User: What surface does the binder cover on this target, a betaproteobacterial surface-adhesin protein E-like domain-containing protein?

Target: MALAFCATAASAQWTALGGGNRIYVPYADQATIRGLGANVSMAGLYDFRNGDLTPEGRPFFSTVVLREYDCRGRRVRLLSYIDFSGPMGTGSVVTSVSRAGRWEPIVEGALDEGYWKIACAAQSR

Starting minibinder: MYTFNKNKTEEDFIEVFKYDGAAGALFLAKRYGLTKSKKKKFFKLLKKLLKEKGIDLDVEEYE

Here is the predicted structure of the unmutated complex.
Amino acid sequence: MALAFCATAASAQWTALGGGNRIYVPYADQATIRGLGANVSMAGLYDFRNGDLTPEGRPFFSTVVLREYDCRGRRVRLLSYIDFSGPMGTGSVVTSVSRAGRWEPIVEGALDEGYWKIACAAQSR
Amino acid sequence: MYTFNKNKTEEDFIEVFKYDGAAGALFLAKRYGLTKSKKKKFFKLLKKLLKEKGIDLDVEEYE
Repeated sequence: MALAFCATAASAQWTALGGGNRIYVPYADQATIRGLGANVSMAGLYDFRNGDLTPEGRPFFSTVVLREYDCRGRRVRLLSYIDFSGPMGTGSVVTSVSRAGRWEPIVEGALDEGYWKIACAAQSR
Repeated sequence: MYTFNKNKTEEDFIEVFKYDGAAGALFLAKRYGLTKSKKKKFFKLLKKLLKEKGIDLDVEEYE
């Protein structure tokens, strides 16, 4: 399922969702919003300030995540992610996982609500 | 210099949860090659933090 994470992450239109925390700065790419039945998907990115390691000890500096948002139910789930060796989705692929996660609640006031509002804005009626 | 590698702590988890929410905290907890006891600790903390937000989560479903 390589098509879910296009290798054109360097040409993506990453927009910061805020100043981040001490661990990462979060981004969204609104151009990646896609309808998925009654839900929507959207790519996000974590840009790690000091990098990180996979469980196997391999270094990476950013992670692109593809998530599905349930706009009516206020829930989110992971669809896939890619760890990149460089910042902002640049460099080589370090890890690529395509496995749908469980649905998680959207926490009011947290970043996942910000992502959800952006992803679901087009379906607001 | 801080990283997510071998030194992931309770404070790091709280930081991610307060900023990102449940999805980010769960993503953090699952990705680090943590011992079973540390995973249990982080999932228990997630349940507590969500309960403070009025969300009653069955944390055993994340094991």

Expert: It covers target strands bearing Tyr24, Tyr46, Leu78 and Tyr81, loops around Asn21 and Pro105, and a helix containing Leu111 and Asp112. All structures and binding effects here are computed, not measured.

User: What does Y62E do? The binder's Tyr62 lies against target Arg102 and hydrogen-bonds to Glu104.

Expert: Predicted affinity is essentially unchanged, so the starting design remains the running best. Glutamate finds no lasting partner, while binder Phe17 picks up target Val107. The tyrosine's contacts appear dispensable.

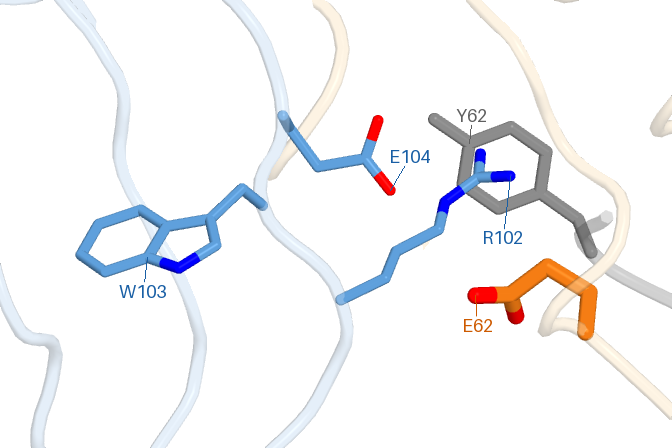
Y62E near Arg102 and Glu104, with the old side chain gray, the new one orange and target residues blue. Each close-up shows one of several predicted models, with close polar atoms joined by dashes; some don't hold up in repeat predictions, and the text doesn't count them.

User: And A23L? Ala23, in the binder's second helix, only grazes target Arg67, Val76, Glu104 and Asp112.

Expert: Predicted affinity increases, making this variant the running best. Leucine nestles against target Arg67, Val76, Arg77, Leu78 and Glu104, probably filling space that alanine leaves empty. Binder Phe17 and Leu50 also gain contacts, though Glu61 loses its salt bridge to target Arg102.

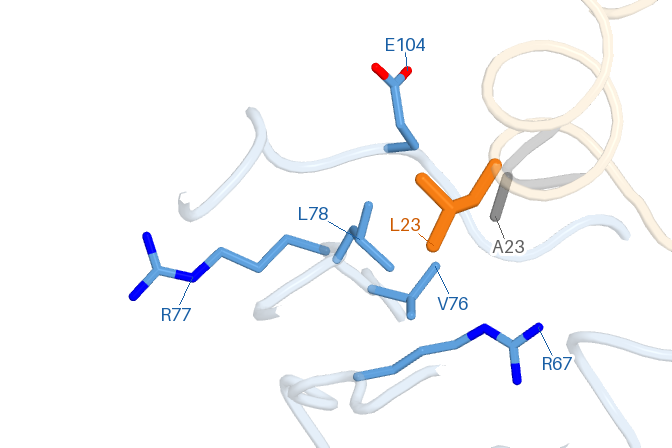
A23L among target Arg67, Val76, Arg77, Leu78 and Glu104.

User: What about D20H/R31H on that design? Binder Asp20 hydrogen-bonds to target Tyr24 and Tyr46, while Arg31 rests on target Tyr81 and forms a salt bridge with Asp83.

Expert: Predicted affinity decreases sharply, and no reliable complex emerges. Mostly neutral histidine is probably a poor substitute for these charged groups, but either mutation could be responsible.

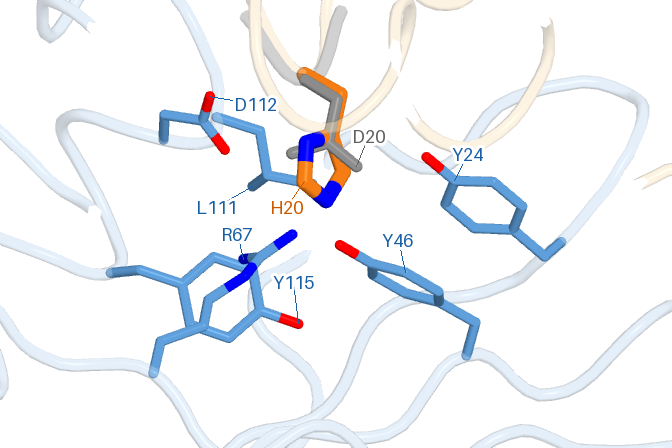
D20H near target Tyr24, Tyr46 and Asp112.

User: How about L23I, at the leucine held by target Arg67, Val76 and Leu78?

Expert: There is a large decrease in predicted affinity, with the binder's placement now uncertain. Isoleucine is just as hydrophobic but branches closer to the backbone, so shape likely matters here.

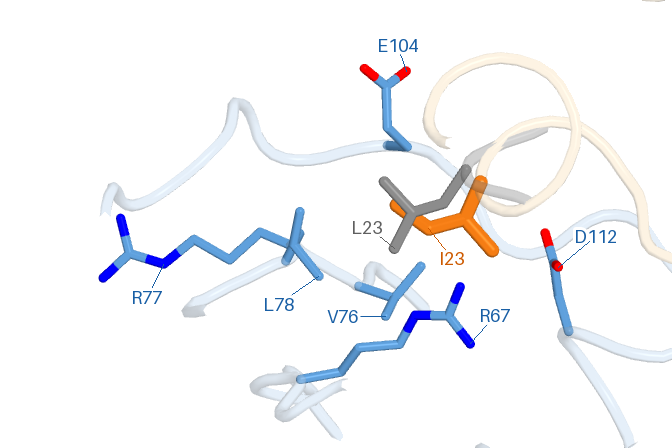
L23I beside target Arg67, Val76 and Leu78.

User: Binder Ala22 sits against target Pro105. What happens with A22N?

Expert: Predicted affinity decreases steeply, leaving no trustworthy binding mode. A larger, polar amide may fit badly against the nonpolar proline ring.

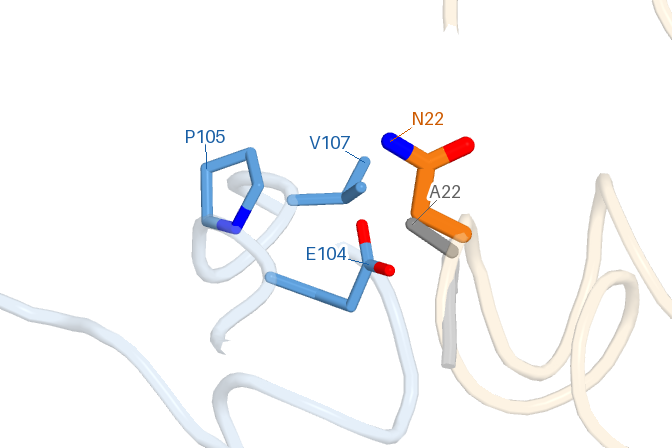
A22N next to target Glu104, Pro105 and Val107.

User: And V16W/I55K? Binder Val16 brushes target Asn21, Ile23 and Tyr24, and Ile55 leans on target Pro105.

Expert: Predicted affinity decreases. Tryptophan meets target Ile23 and Tyr24, and lysine forms a salt bridge with Glu108. However, the isoleucine's Pro105 contact goes, and binder Leu23 and Phe27 lose target Leu78 and Thr63, respectively. These losses may outweigh the gains, though neither mutation is isolated.

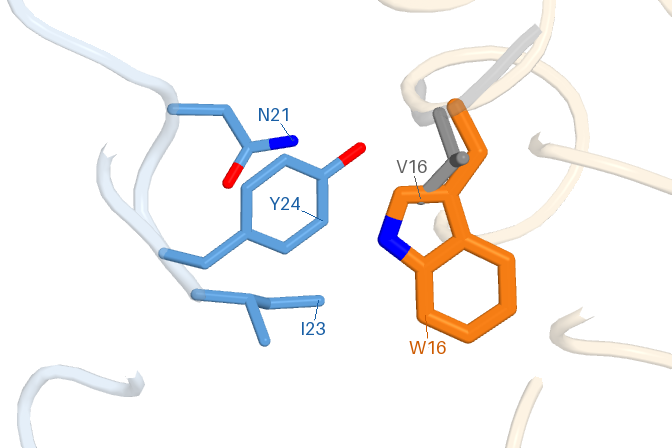
V16W beside target Asn21, Ile23 and Tyr24.

User: What of Y19F/R31Q? Binder Tyr19 lies among target Gly20, Asn21, Tyr24, Pro26 and Leu111, hydrogen-bonding to Gly20's backbone. Arg31 pairs with target Asp83.

Expert: Predicted affinity holds about level, and the running best stands. Phenylalanine keeps the ring contacts and a backbone hydrogen bond to Leu111, while glutamine hardly reaches the target. Neither the hydroxyl nor the salt bridge seems essential.

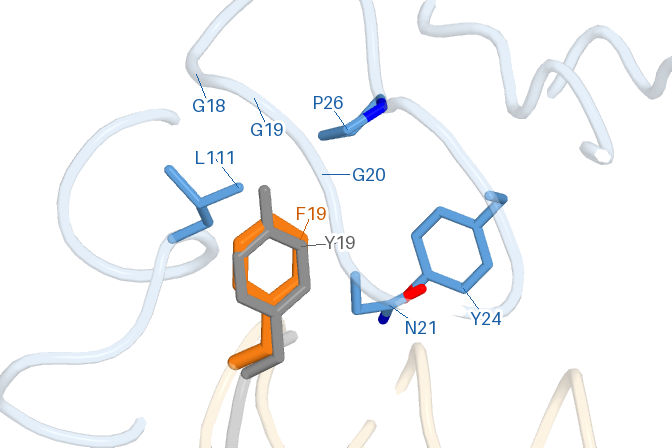
Y19F among target Gly20, Asn21, Tyr24, Pro26 and Leu111.

User: Leu50, in the binder's third helix, touches target Pro105. What does L50I do?

Expert: It greatly decreases predicted affinity, and the complex cannot be modelled with confidence. The altered branching might disturb the binder's own helix packing, but that lone contact doesn't explain so large an effect.

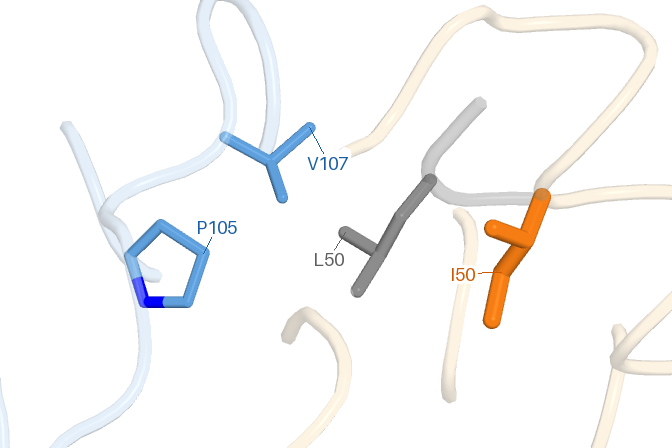
L50I near target Pro105 and Val107.

User: How does E15P/L23P fare? Binder Glu15 touches target Asn21 and makes a salt bridge and hydrogen bond with Arg22. Leu23 occupies the site by target Val76.

Expert: Predicted affinity decreases drastically, with no dependable arrangement of the chains. Both positions are helical, and proline lacks the backbone hydrogen that helices use, so either mutation could distort the fold.

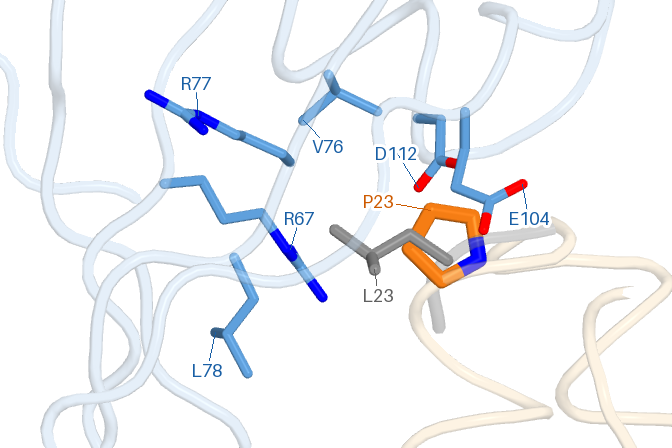
L23P by target Arg67, Val76 and Leu78.

User: And V16L/L23K? The binder's valine skims target Ile23, and its leucine contacts target Arg67, Val76 and Arg77.

Expert: The decrease in predicted affinity is large, and the binder has no clear position. Lysine would bring positive charge near target arginines, a plausible penalty, although V16L may contribute.

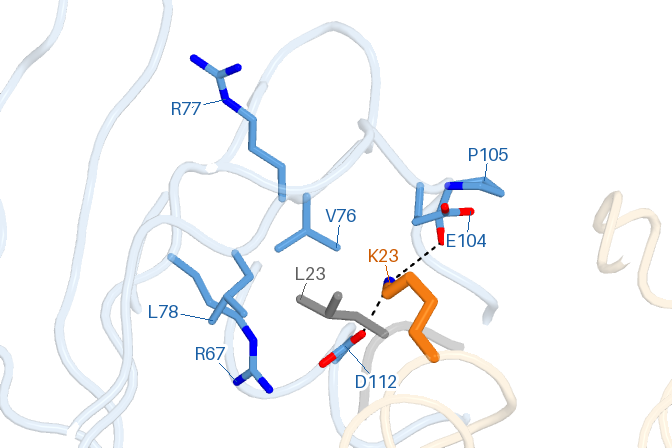
L23K near target Arg67, Arg77 and Glu104.

User: What about V16E/L50Y? Binder Val16 sits loosely by target Asn21 and Ile23, with Leu50 on target Pro105.

Expert: Predicted affinity decreases. Glu16 gains hydrogen bonds involving target Asn21 and Arg22 and touches Ile23, while Tyr50 contacts target Val107 instead of Pro105. Binder Phe17 loses Val107, and Leu26 loses target Glu104. The tyrosine may displace useful packing, but the mutations' effects can't be separated.

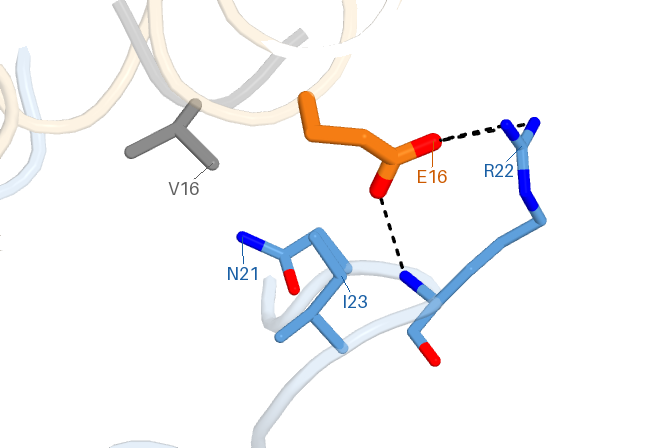
V16E near target Asn21, Arg22 and Ile23, with the old binder overlaid on the new pose.

User: What does V16M do alone, at that same lightly touching valine?

Expert: Predicted affinity decreases sharply, without a credible docked structure. Valine's sparse contacts don't account for this. Every variant replacing it so far fares worse, hinting that its compact shape matters, though only this one isolates the position.

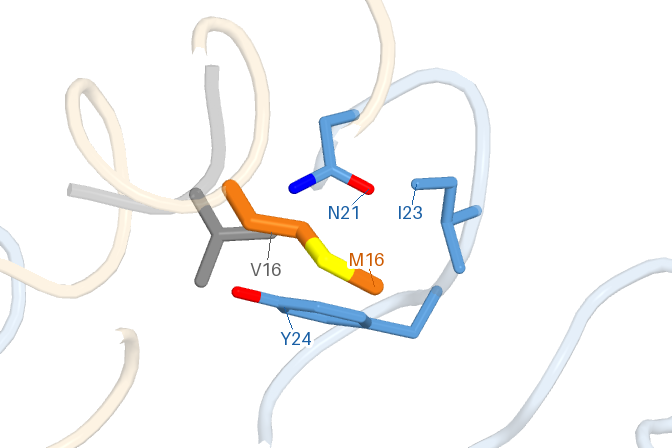
V16M beside target Asn21, Ile23 and Tyr24.

User: And Y19K, at the binder ring lying against target Tyr24, Pro26 and Leu111?

Expert: A steep decrease in predicted affinity follows, and the pose becomes unreliable. Since phenylalanine is tolerated, the site probably wants a flat, nonpolar ring, which flexible, charged lysine cannot supply.

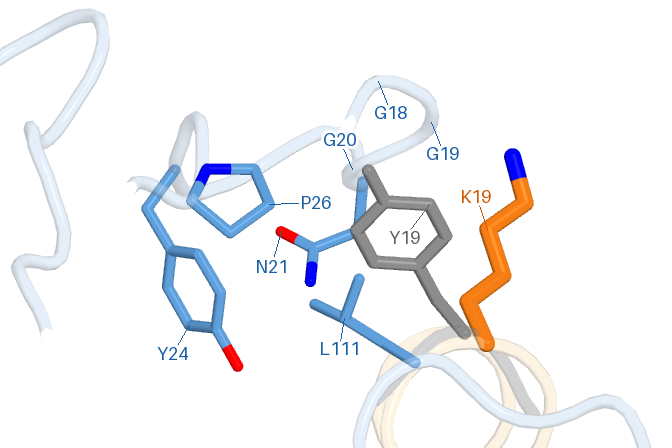
Y19K among target Gly20, Tyr24, Pro26 and Leu111.

User: Binder Asp20 hydrogen-bonds to target Tyr24 and Tyr46 and, through its backbone, to Asp112. What happens with D20Y?

Expert: Predicted affinity decreases heavily, and no convincing complex forms in the model. A bulky ring likely cannot reproduce the carboxylate's bonds to the tyrosine hydroxyls, which would fit the histidine variant too.

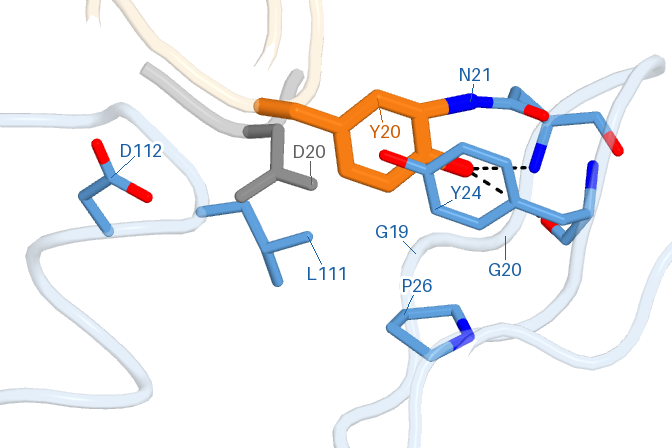
D20Y near target Tyr24, Leu111 and Asp112.

User: And D20E, at the same aspartate between those target tyrosines?

Expert: Predicted affinity stays about the same, so the running best still carries only A23L. Glutamate preserves the hydrogen bonds to Tyr24, Tyr46 and Asp112, while contacts elsewhere reshuffle. The carboxylate appears to matter more than side-chain length.

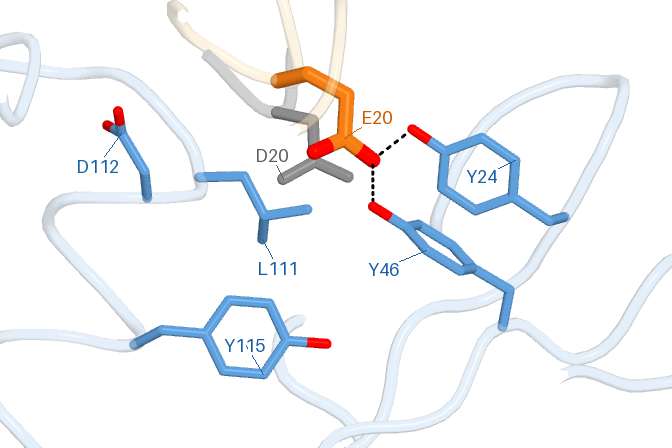
D20E with target Tyr24, Tyr46 and Asp112.

User: Gly21 links the binder's first and second helices, just skirting target Val107, Ala110 and Asp112. What does G21A do?

Expert: Predicted affinity decreases greatly, and the binding geometry is left in doubt. The turn may need a backbone shape that favors glycine, or there may be no room for a methyl group.

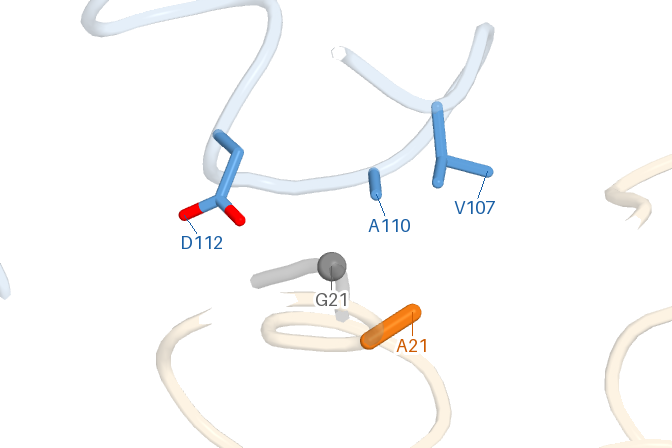
G21A near target Val107, Ala110 and Asp112.

User: How about G24Q/L57A? Binder Gly24 scarcely reaches target Tyr46, and Leu57 only grazes target Pro105.

Expert: Predicted affinity increases substantially, and this variant becomes the running best, with A23L retained. Gln24 rests on target Tyr46 and hydrogen-bonds to Arg67, while Ala57 settles against Pro105. Binder Tyr32 gains a hydrogen bond to target Leu53's backbone, although Tyr19 and Phe27 shed some contacts. Glutamine plausibly fills a gap and steadies the helix, and alanine may permit a closer approach, but neither can be credited alone.

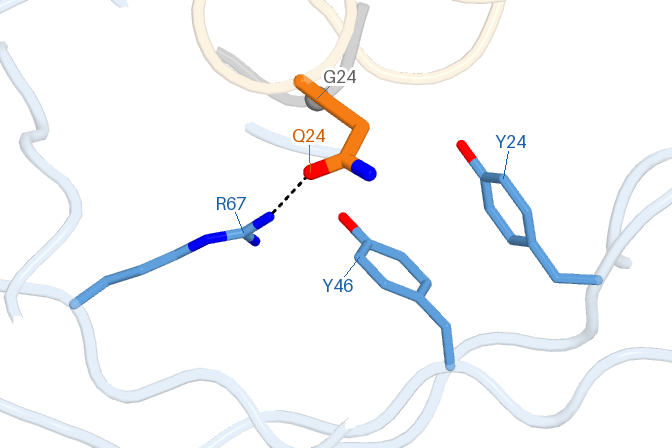
G24Q with target Tyr24, Tyr46 and Arg67.

User: What does T3I/Y32I do on that design? Binder Thr3 brushes target Asn50, while Tyr32 hydrogen-bonds to Leu53's backbone and lies on Thr54 and Pro55.

Expert: Predicted affinity decreases sharply. Neither isoleucine keeps a stable target contact, and binder Ala22, Leu23 and Arg31 each lose some packing. Losing the tyrosine's reach and hydroxyl is the likelier cause, though T3I may share responsibility.

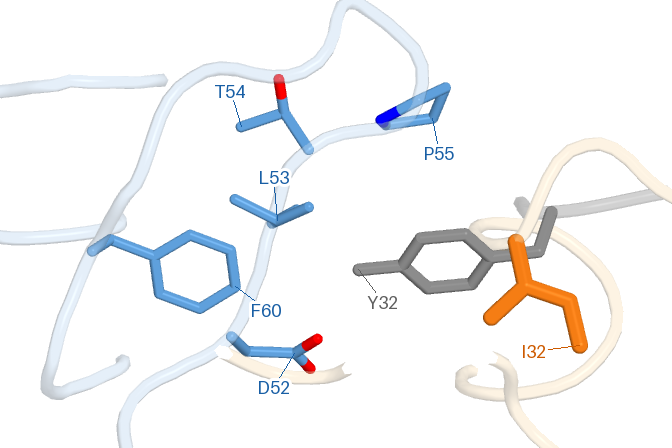
Y32I near target Leu53, Thr54 and Pro55.

User: Which design is best overall, then?

Expert: The A23L/G24Q/L57A design, with a confidently modelled interface and much higher predicted affinity than the start.

Final minibinder: MYTFNKNKTEEDFIEVFKYDGALQALFLAKRYGLTKSKKKKFFKLLKKLLKEKGIDADVEEYE

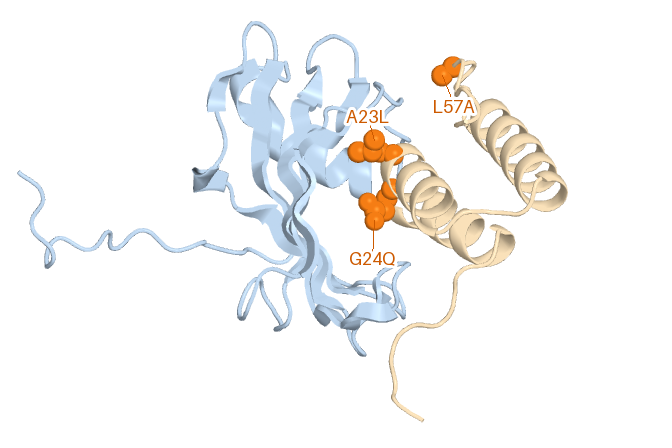
The final complex, with the target pale blue, the binder pale orange and side chains that differ from the start as orange spheres.

User: What does this target want from a binder?

Expert: The predictions favor an aromatic ring at binder position 19 against target Tyr24 and Leu111, a carboxylate at 20 for target Tyr24 and Tyr46, and leucine at 23 beside target Arg67, Val76 and Leu78. They also favor glycine at 21, alanine at 22 against target Pro105, and keeping Val16 and Leu50. Gln24 with Ala57, and Tyr32 by target Pro55, are supported only by paired mutations. The contacts of binder Arg31 and Tyr62 look optional.

The predictions argue against lysine at 19, rings at 20, larger side chains at 21 or 22, isoleucine at 23 or 50, and probably positive charge at 23 or proline within the helices. Extra contacts seem to help only when the existing fit largely survives.